Designing a minibinder for an Hpt domain-containing protein from Eubacteriales

Target sequence: MNRNDALRAYGVNLNEVMERFINDEALYYDCLNAFIDDPSFYGLHDAILAKEYETAFHHAHTLKGVASNLGLSPLLTAVADIVEPLRKHDYSNLEQQYDAVRTEREKLQQILAG

Starting binder sequence: MRKRKKPDVEVFIIDEDDDNSFIVVRTKNGNVLMITFTGNFLVFRYRSKTLELDPSNLSEEEILEKAKEFIEEVESQ

A model of the two together, with the target as the first chain:
């Protein structure tokens, strides 16, 4: 299965995304590769562990914006699910919520590696 | 000594709607700086570094100049 087919199976509407990226597929993949290794994924986890919840919110919120623009719907859902508790100062489930984000990132890493 | 020319970059404004913008600045070497608007903040992400800015009173041109400066700063490290 080629990478485009794997992204479609993951949940990316590639037609919509390519229109947004003016049919520059290389740019889209450059952004995907840069994003999936973005230190904000680790910064989110580190901030949660340090109980620096304002910092965690900023990382999660920025990840949400990028995931939305790259059309990464399952990752976007996972990130949105941690952004709202952080906004409301509800820290009771952050490990499970972060784990969902990590899982979606790992799926995308496998697609881009592969 | 003359000021060095600003680096040549490709700028892509990727905008799904009027309320949300995503700007990508691609360097000659293929590295990308991503600019997102998050609430009242503007966030630059380049390689392993981030920079948060208050976008109030900044034009798009000024934002792009700050992005190029950030790229140069990170690359000098």
């Amino acid at each position: 299965m080629n990478r485009n087919d794997a992204l479609r199976a993951y949940g990316v509407n590639l037609n919509e995304v390519m229109e947004r990226f003016i049919n520059d597929e290389a740019l889209y993949y450059d952004c995907l590769n840069a994003f999936i290794d973005d230190p904000s994924f680790y910064g989110l986890h580190d901030a949660i562990l340090a109980k620096e919840y304002e910092t965690a919110f900023h990382h999660a919120h920025t990840l949400k914006g990028v995931a939305s623009n790259l059309g990464l719907s399952p990752l976007l859902t996972a990130v949105a699910d941690i952004v709202e508790p952080l906004r409301k100062h509800d820290y009771s489930n952050l490990e499970q919520q972060y784990d969902a984000v990590r899982t979606e990132r790992e799926k995308l890493q496998q697609i881009l590696a592969g | 000594m003359r000021k060095r020319k600003k680096p040549d970059v490709e700028v892509f404004i990727i905008d799904e709607d009027d309320d949300n913008s995503f700007i990508v600045v691609r360097t000659k070497n293929g590295n990308v700086l991503m600019i997102t608007f998050t609430g009242n903040f503007l966030v630059f992400r380049y390689r392993s570094k981030t920079l948060e800015l208050d976008p109030s009173n900044l034009s798009e041109e000024e934002i792009l100049e700050k992005a190029k400066e950030f790229i140069e700063e990170v690359e000098s490290q």

All structures and binding effects described here are computed predictions, not measurements.

1. The binder edits V32K, T36Q and T38Q, all on strand 4, greatly reduce predicted binding. In the starting design, V32 rests against target D30, T36 grazes target V66 and T38 lies on target H61. The variant has no reliable pose. Longer polar side chains may fit this face poorly, but no single edit can be blamed. The starting design remains the parent sequence.

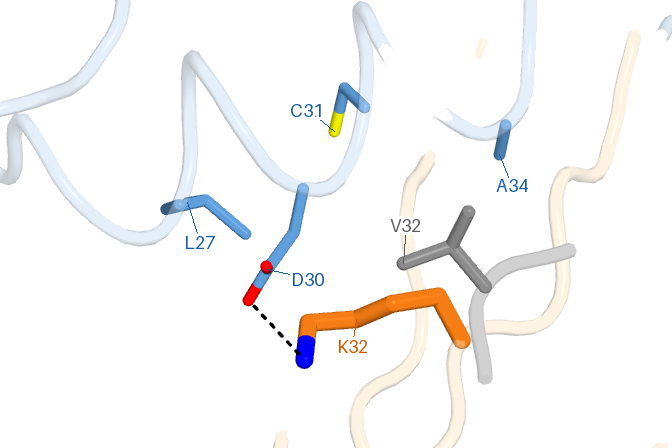
V32K beside target L27, D30, C31 and A34, with the old side chain gray, the new one orange and target residues blue. Throughout, dashed lines are the polar contacts of just the one model drawn; the description keeps to bonds found in a majority of the models.

2. With F22M on binder strand 3, predicted binding is essentially unchanged. The phenylalanine packs against target N69 and L70, whereas methionine keeps only N69. Elsewhere, binder E16 meets target R20 and binder N20 gains a hydrogen bond to target S68. A flexible nonpolar chain appears to be an adequate substitute, but the edit is not kept.

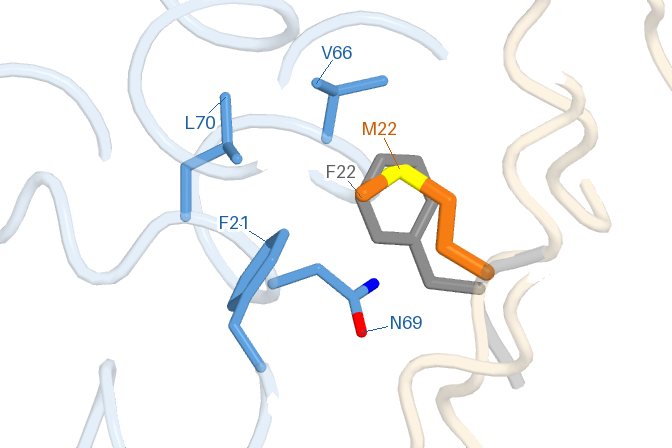
F22M with target F21, V66, N69 and L70.

3. E72K, in the binder's helix, leaves predicted binding about the same. Neither glutamate nor lysine makes a lasting contact with the target, which probably explains why the charge reversal matters so little. The parent sequence stands.

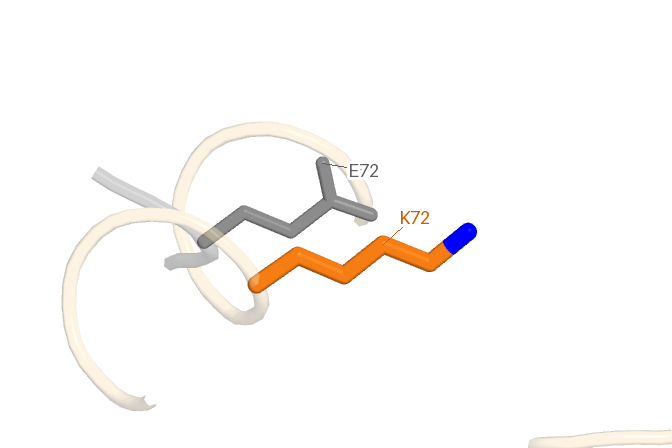
E72K, with no target residue near enough to draw.

4. Predicted binding is sharply reduced by F22Y. The strand 3 phenylalanine lies against target N69 and L70, and with tyrosine the complex cannot be modelled with confidence. The only addition is a hydroxyl group. Since methionine is tolerated, the likely difficulty is that a rigid ring forces this polar group into a snug, partly nonpolar site. The edit is dropped.

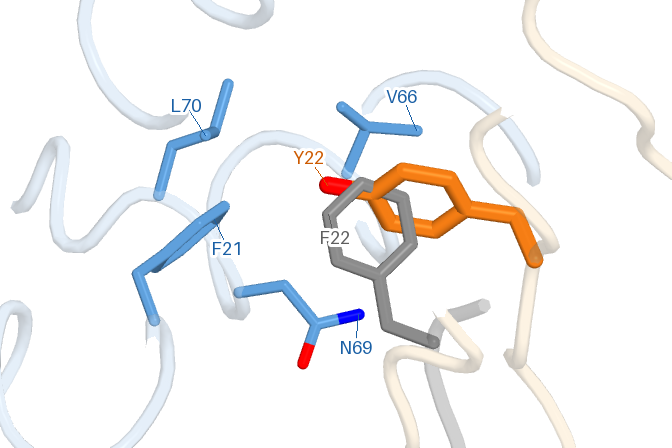
F22Y with target F21, V66, N69 and L70.

5. D15E, on binder strand 2, has no appreciable effect on predicted binding. Aspartate has no stable partner, and the longer glutamate only brushes target N69. Extra reach with the same negative charge seems to offer little, and the parent sequence keeps D15.

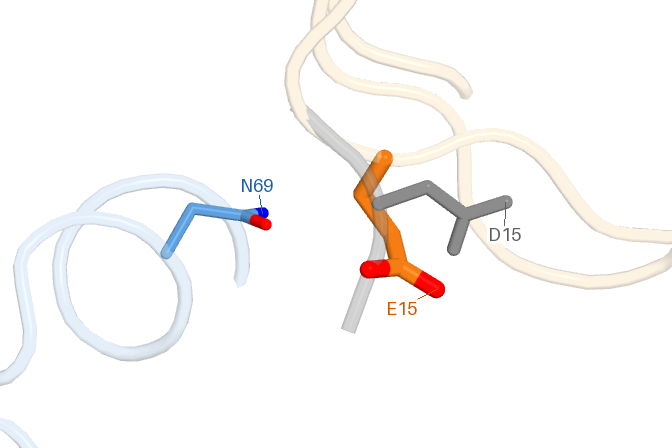
D15E with target N69.

6. M1G improves predicted binding. The methionine at the binder's N-terminus has no lasting contact, whereas glycine forms a backbone-to-backbone hydrogen bond with target R20. Removing the side chain may let the end of the chain settle closer to the target. This variant becomes the parent sequence.

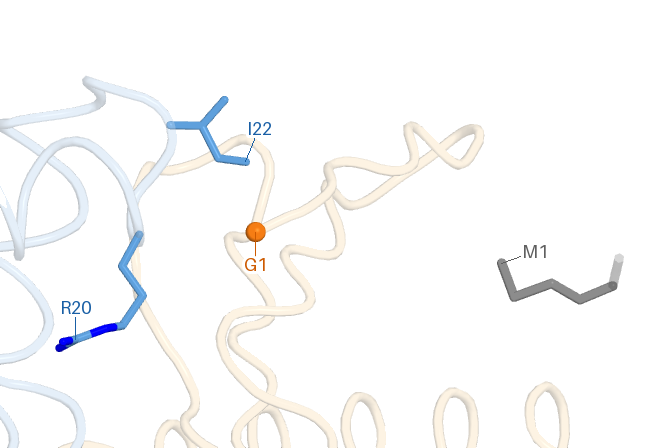
M1G with target R20 and I22, the old binder laid onto the new pose.

7. Predicted binding is about the same after T38L, on binder strand 4. Threonine sits against target H61, while leucine touches H61 and T62 only lightly. The larger nonpolar group is accommodated but apparently finds no pocket to fill, and the edit is not retained.

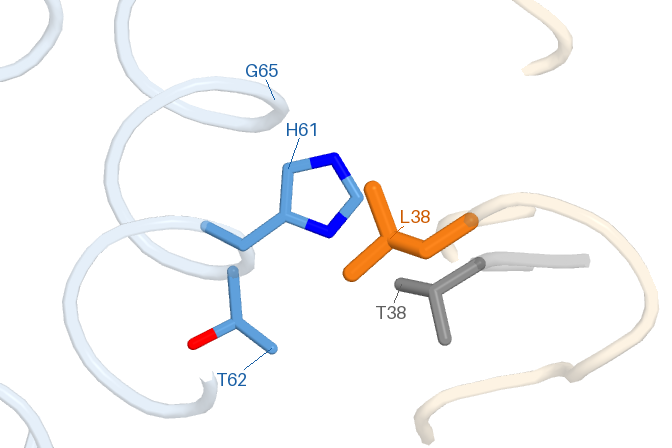
T38L with target H61, T62 and G65.

8. Together, K6L, F41Y and E52T leave predicted binding essentially unchanged. Binder position 6, on strand 1, has no steady contact as either residue. On strand 5, tyrosine lies against target H58 as phenylalanine does. On strand 6, glutamate packs and hydrogen-bonds with H58, while the shorter threonine merely grazes it. Binder V32 also loses contact with target C31. These losses appear tolerable, but none of the edits is carried forward.

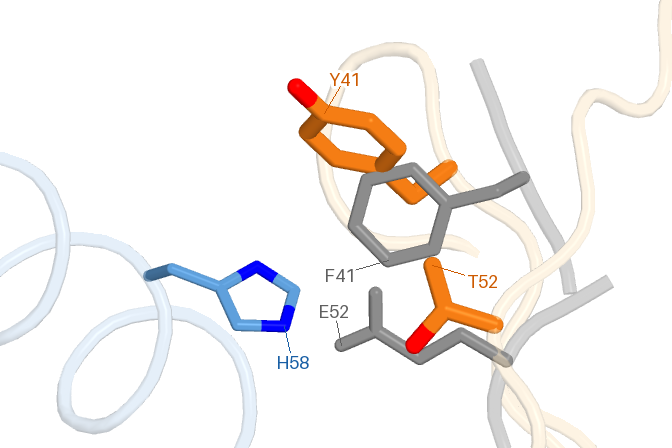
F41Y and E52T with target H58.

9. The combination of F22W, V32Q and F41Y strongly reduces predicted binding. In the parent sequence, F22 nestles against target F21, V66 and N69, V32 against target D30 and C31, and F41 against target H58. No dependable pose emerges for the variant. Because F41Y is tolerated in step 8, suspicion falls on the bulky tryptophan or the polar glutamine, though their effects cannot be separated. All are discarded.

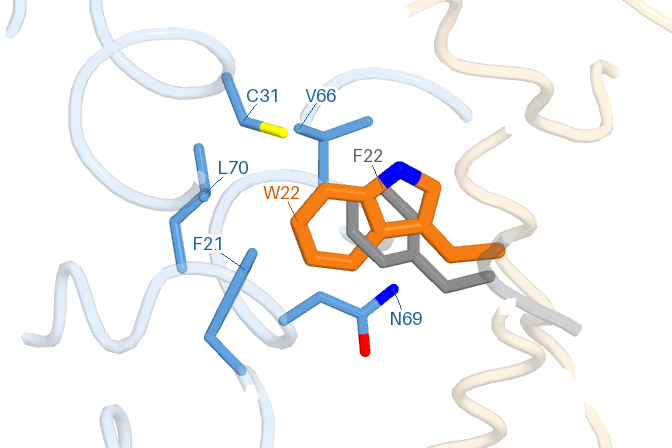
F22W with target F21, C31, V66, N69 and L70.

10. Predicted binding is improved by D15N. The strand 2 aspartate makes only glancing contact with target N69, whereas asparagine hydrogen-bonds to it. Binder N20, in a nearby loop, also gains hydrogen bonds to target S68 and N69, including a backbone bond to N69. An amide can donate as well as accept hydrogen bonds, which may suit this polar patch better than the carboxylate of aspartate or glutamate. N15 joins G1 in the parent sequence.

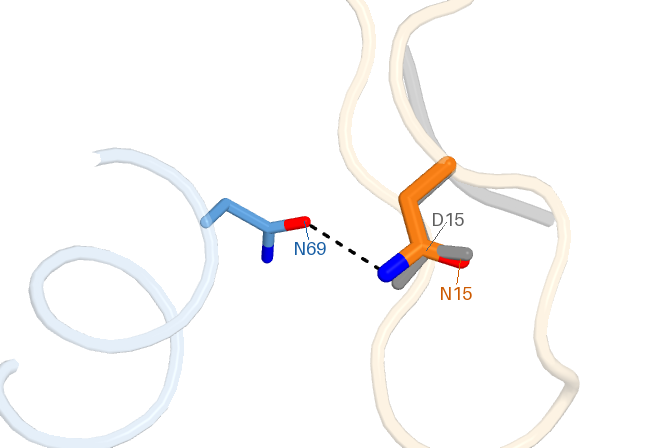
D15N with target N69.

11. G1M restores the original N-terminal residue, and predicted binding is reduced. Glycine lightly touches target E19, R20 and I22, while methionine holds no steady contact. Binder F12 regains its packing against target I22, evidently without making up the difference. This agrees with step 6, and the parent sequence keeps glycine.

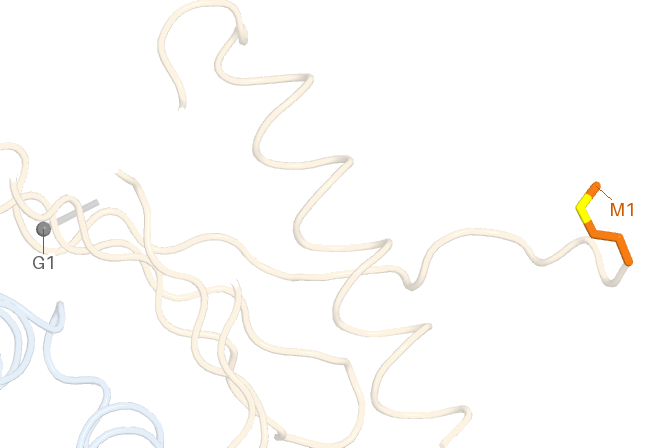
G1M, the old binder laid onto the new pose, with no target residue near enough to draw.

12. With N15M, predicted binding is greatly reduced. The hydrogen bond from binder strand 2 to target N69 gives way to faint contacts with target R20 and N69. Binder N20 loses its bonds to target S68 and N69, although binder F12 gains contact with target I22. The amide at position 15 therefore seems to support a local network that a nonpolar chain cannot sustain. N15 stays.

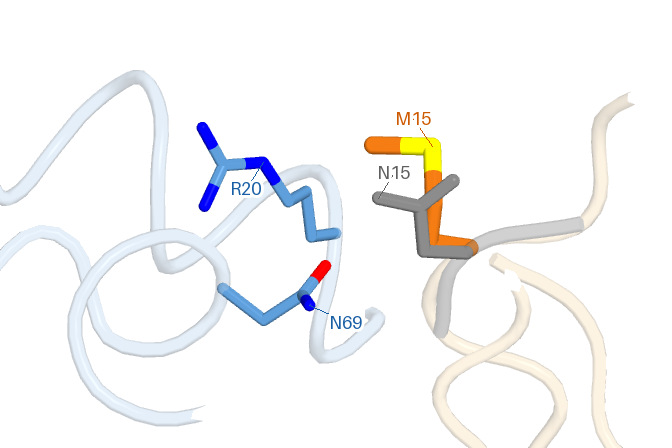
N15M with target R20 and N69.

13. F22Y, R26L and R45N together reduce predicted binding severely. Before the edits, binder F22 contacts target F21, V66, N69 and L70. Binder R26, also on strand 3, forms a salt bridge with target D24 and leans on target L27, and binder R45, on strand 5, pairs with target D38. The variant cannot be placed reliably. F22Y alone does comparable harm in step 4, so little can be concluded about the arginines. The parent sequence is retained.

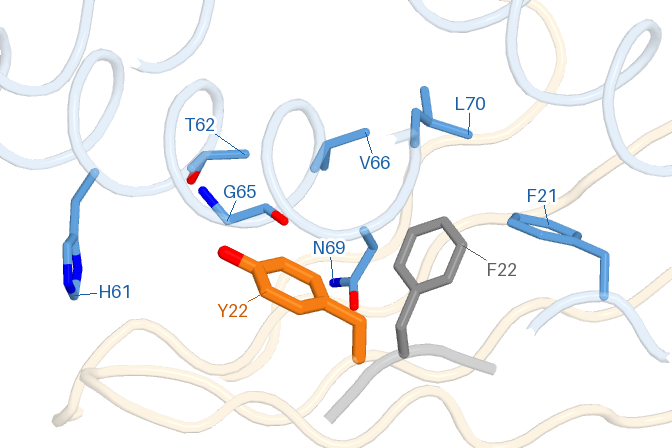
F22Y with target F21, H61, T62, G65, V66, N69 and L70.

14. R45L, E52T and N57G jointly improve predicted binding. On binder strand 5, leucine gives up the salt bridge to target D38 but still packs against that residue. On strand 6, threonine here preserves both the packing and the hydrogen bond that glutamate makes with target H58. Loop position 57 has no steady contact before or after. Binder V43 gains contact with target T62, while binder F22 loses target F21. Shorter side chains may let this end of the sheet sit closer, but the gain cannot be assigned to one edit. All three enter the parent sequence.

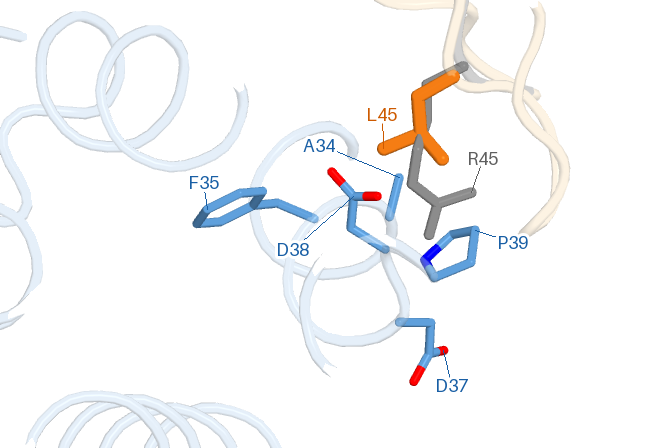
R45L with target A34, F35, D37, D38 and P39.

15. Predicted binding is practically unchanged by E65Q. This position in the binder's helix makes no lasting target contact with or without its charge, much like position 72. The edit is set aside.

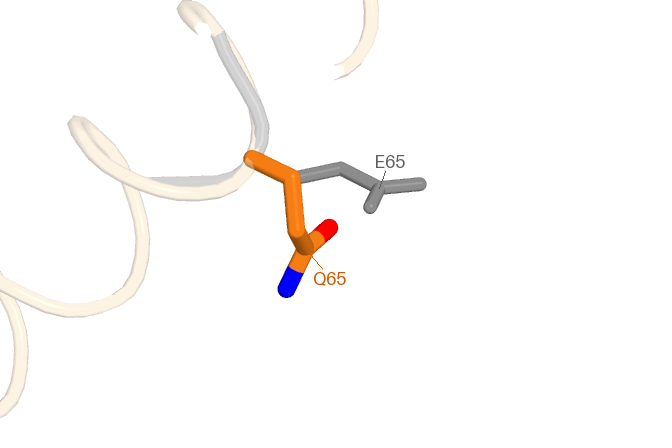
E65Q, with no target residue near enough to draw.

16. F41Y, on its own, leaves predicted binding about the same. In the current parent sequence, the strand 5 phenylalanine has no stable contact, whereas tyrosine rests on target H58. The added contact brings no clear benefit, suggesting that this position is peripheral. F41 stays.

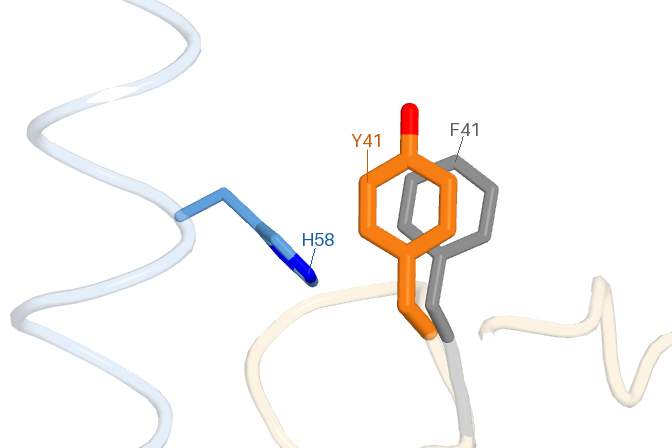
F41Y with target H58.

17. R2Y, R26L and L45F bring a large reduction in predicted binding. In the parent sequence, R2 on strand 1 grazes target I22, R26 forms salt bridges with target D24 and D30 while lying on target L27, and L45 packs against target D38. The variant yields no trustworthy pose. Loss of the positive charge at position 26 is a plausible cause, though either new aromatic ring could contribute. The edits are rejected.

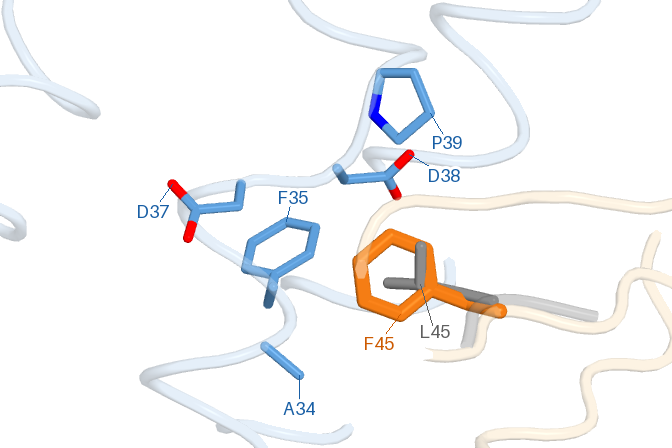
L45F with target A34, F35, D37, D38 and P39, the variant laid onto the earlier design's pose.

18. Predicted binding is greatly reduced with F12L, R26M and L45E. Binder F12, on strand 2, covers target I22 and L27, R26 pairs with target D24 and D30, and L45 lies against target D38. After the edits, the pose is uncertain. Leucine offers less nonpolar surface than phenylalanine, methionine cannot form salt bridges, and glutamate may be repelled by D38, so any of them could be responsible. None is kept.

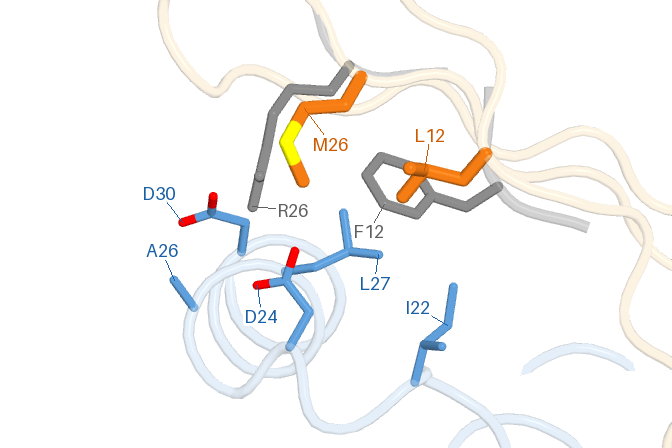
R26M and F12L with target I22, D24, A26, L27 and D30, the variant laid onto the earlier design's pose.

The best design is the one from step 14, carrying M1G, D15N, R45L, E52T and N57G. Its predicted binding is greatly improved over the start, and its interface is modelled with confidence.

Final binder sequence: GRKRKKPDVEVFIINEDDDNSFIVVRTKNGNVLMITFTGNFLVFLYRSKTLTLDPSGLSEEEILEKAKEFIEEVESQ

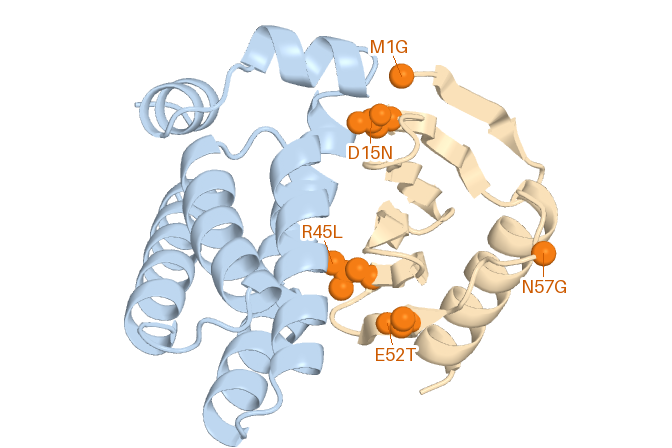
The final complex, with the target pale blue, the binder pale orange and side chains that differ from the start as orange spheres.

For this target, the predictions favor a sheet with a largely nonpolar center. Binder F12 and I14 cover target R20, F21, I22 and L27, while binder V24, V32 and M34 cover target D30, C31, A34 and F35. Binder position 22, against target V66, N69 and L70, suits phenylalanine and tolerates methionine.

Around this center, the predictions favor glycine at binder position 1, beside target R20, and asparagine at position 15, which joins binder N20 in bonding to the target's S68 and N69 patch. Binder R26 complements target D24 and D30. Every variant lacking it fares badly, although each also carries other edits. Compact side chains complete the interface: binder T36, T38 and V43 along target H61, T62 and V66, and binder L45, T50 and T52 at target D38, P39 and H58. The salt bridge to D38 appears dispensable.

The clearest things to avoid are tyrosine at binder position 22 and methionine at positions 1 and 15. On the weaker evidence of combined edits, the predictions also caution against tryptophan at 22, long polar side chains on strand 4, and removal of the positive charge at 26.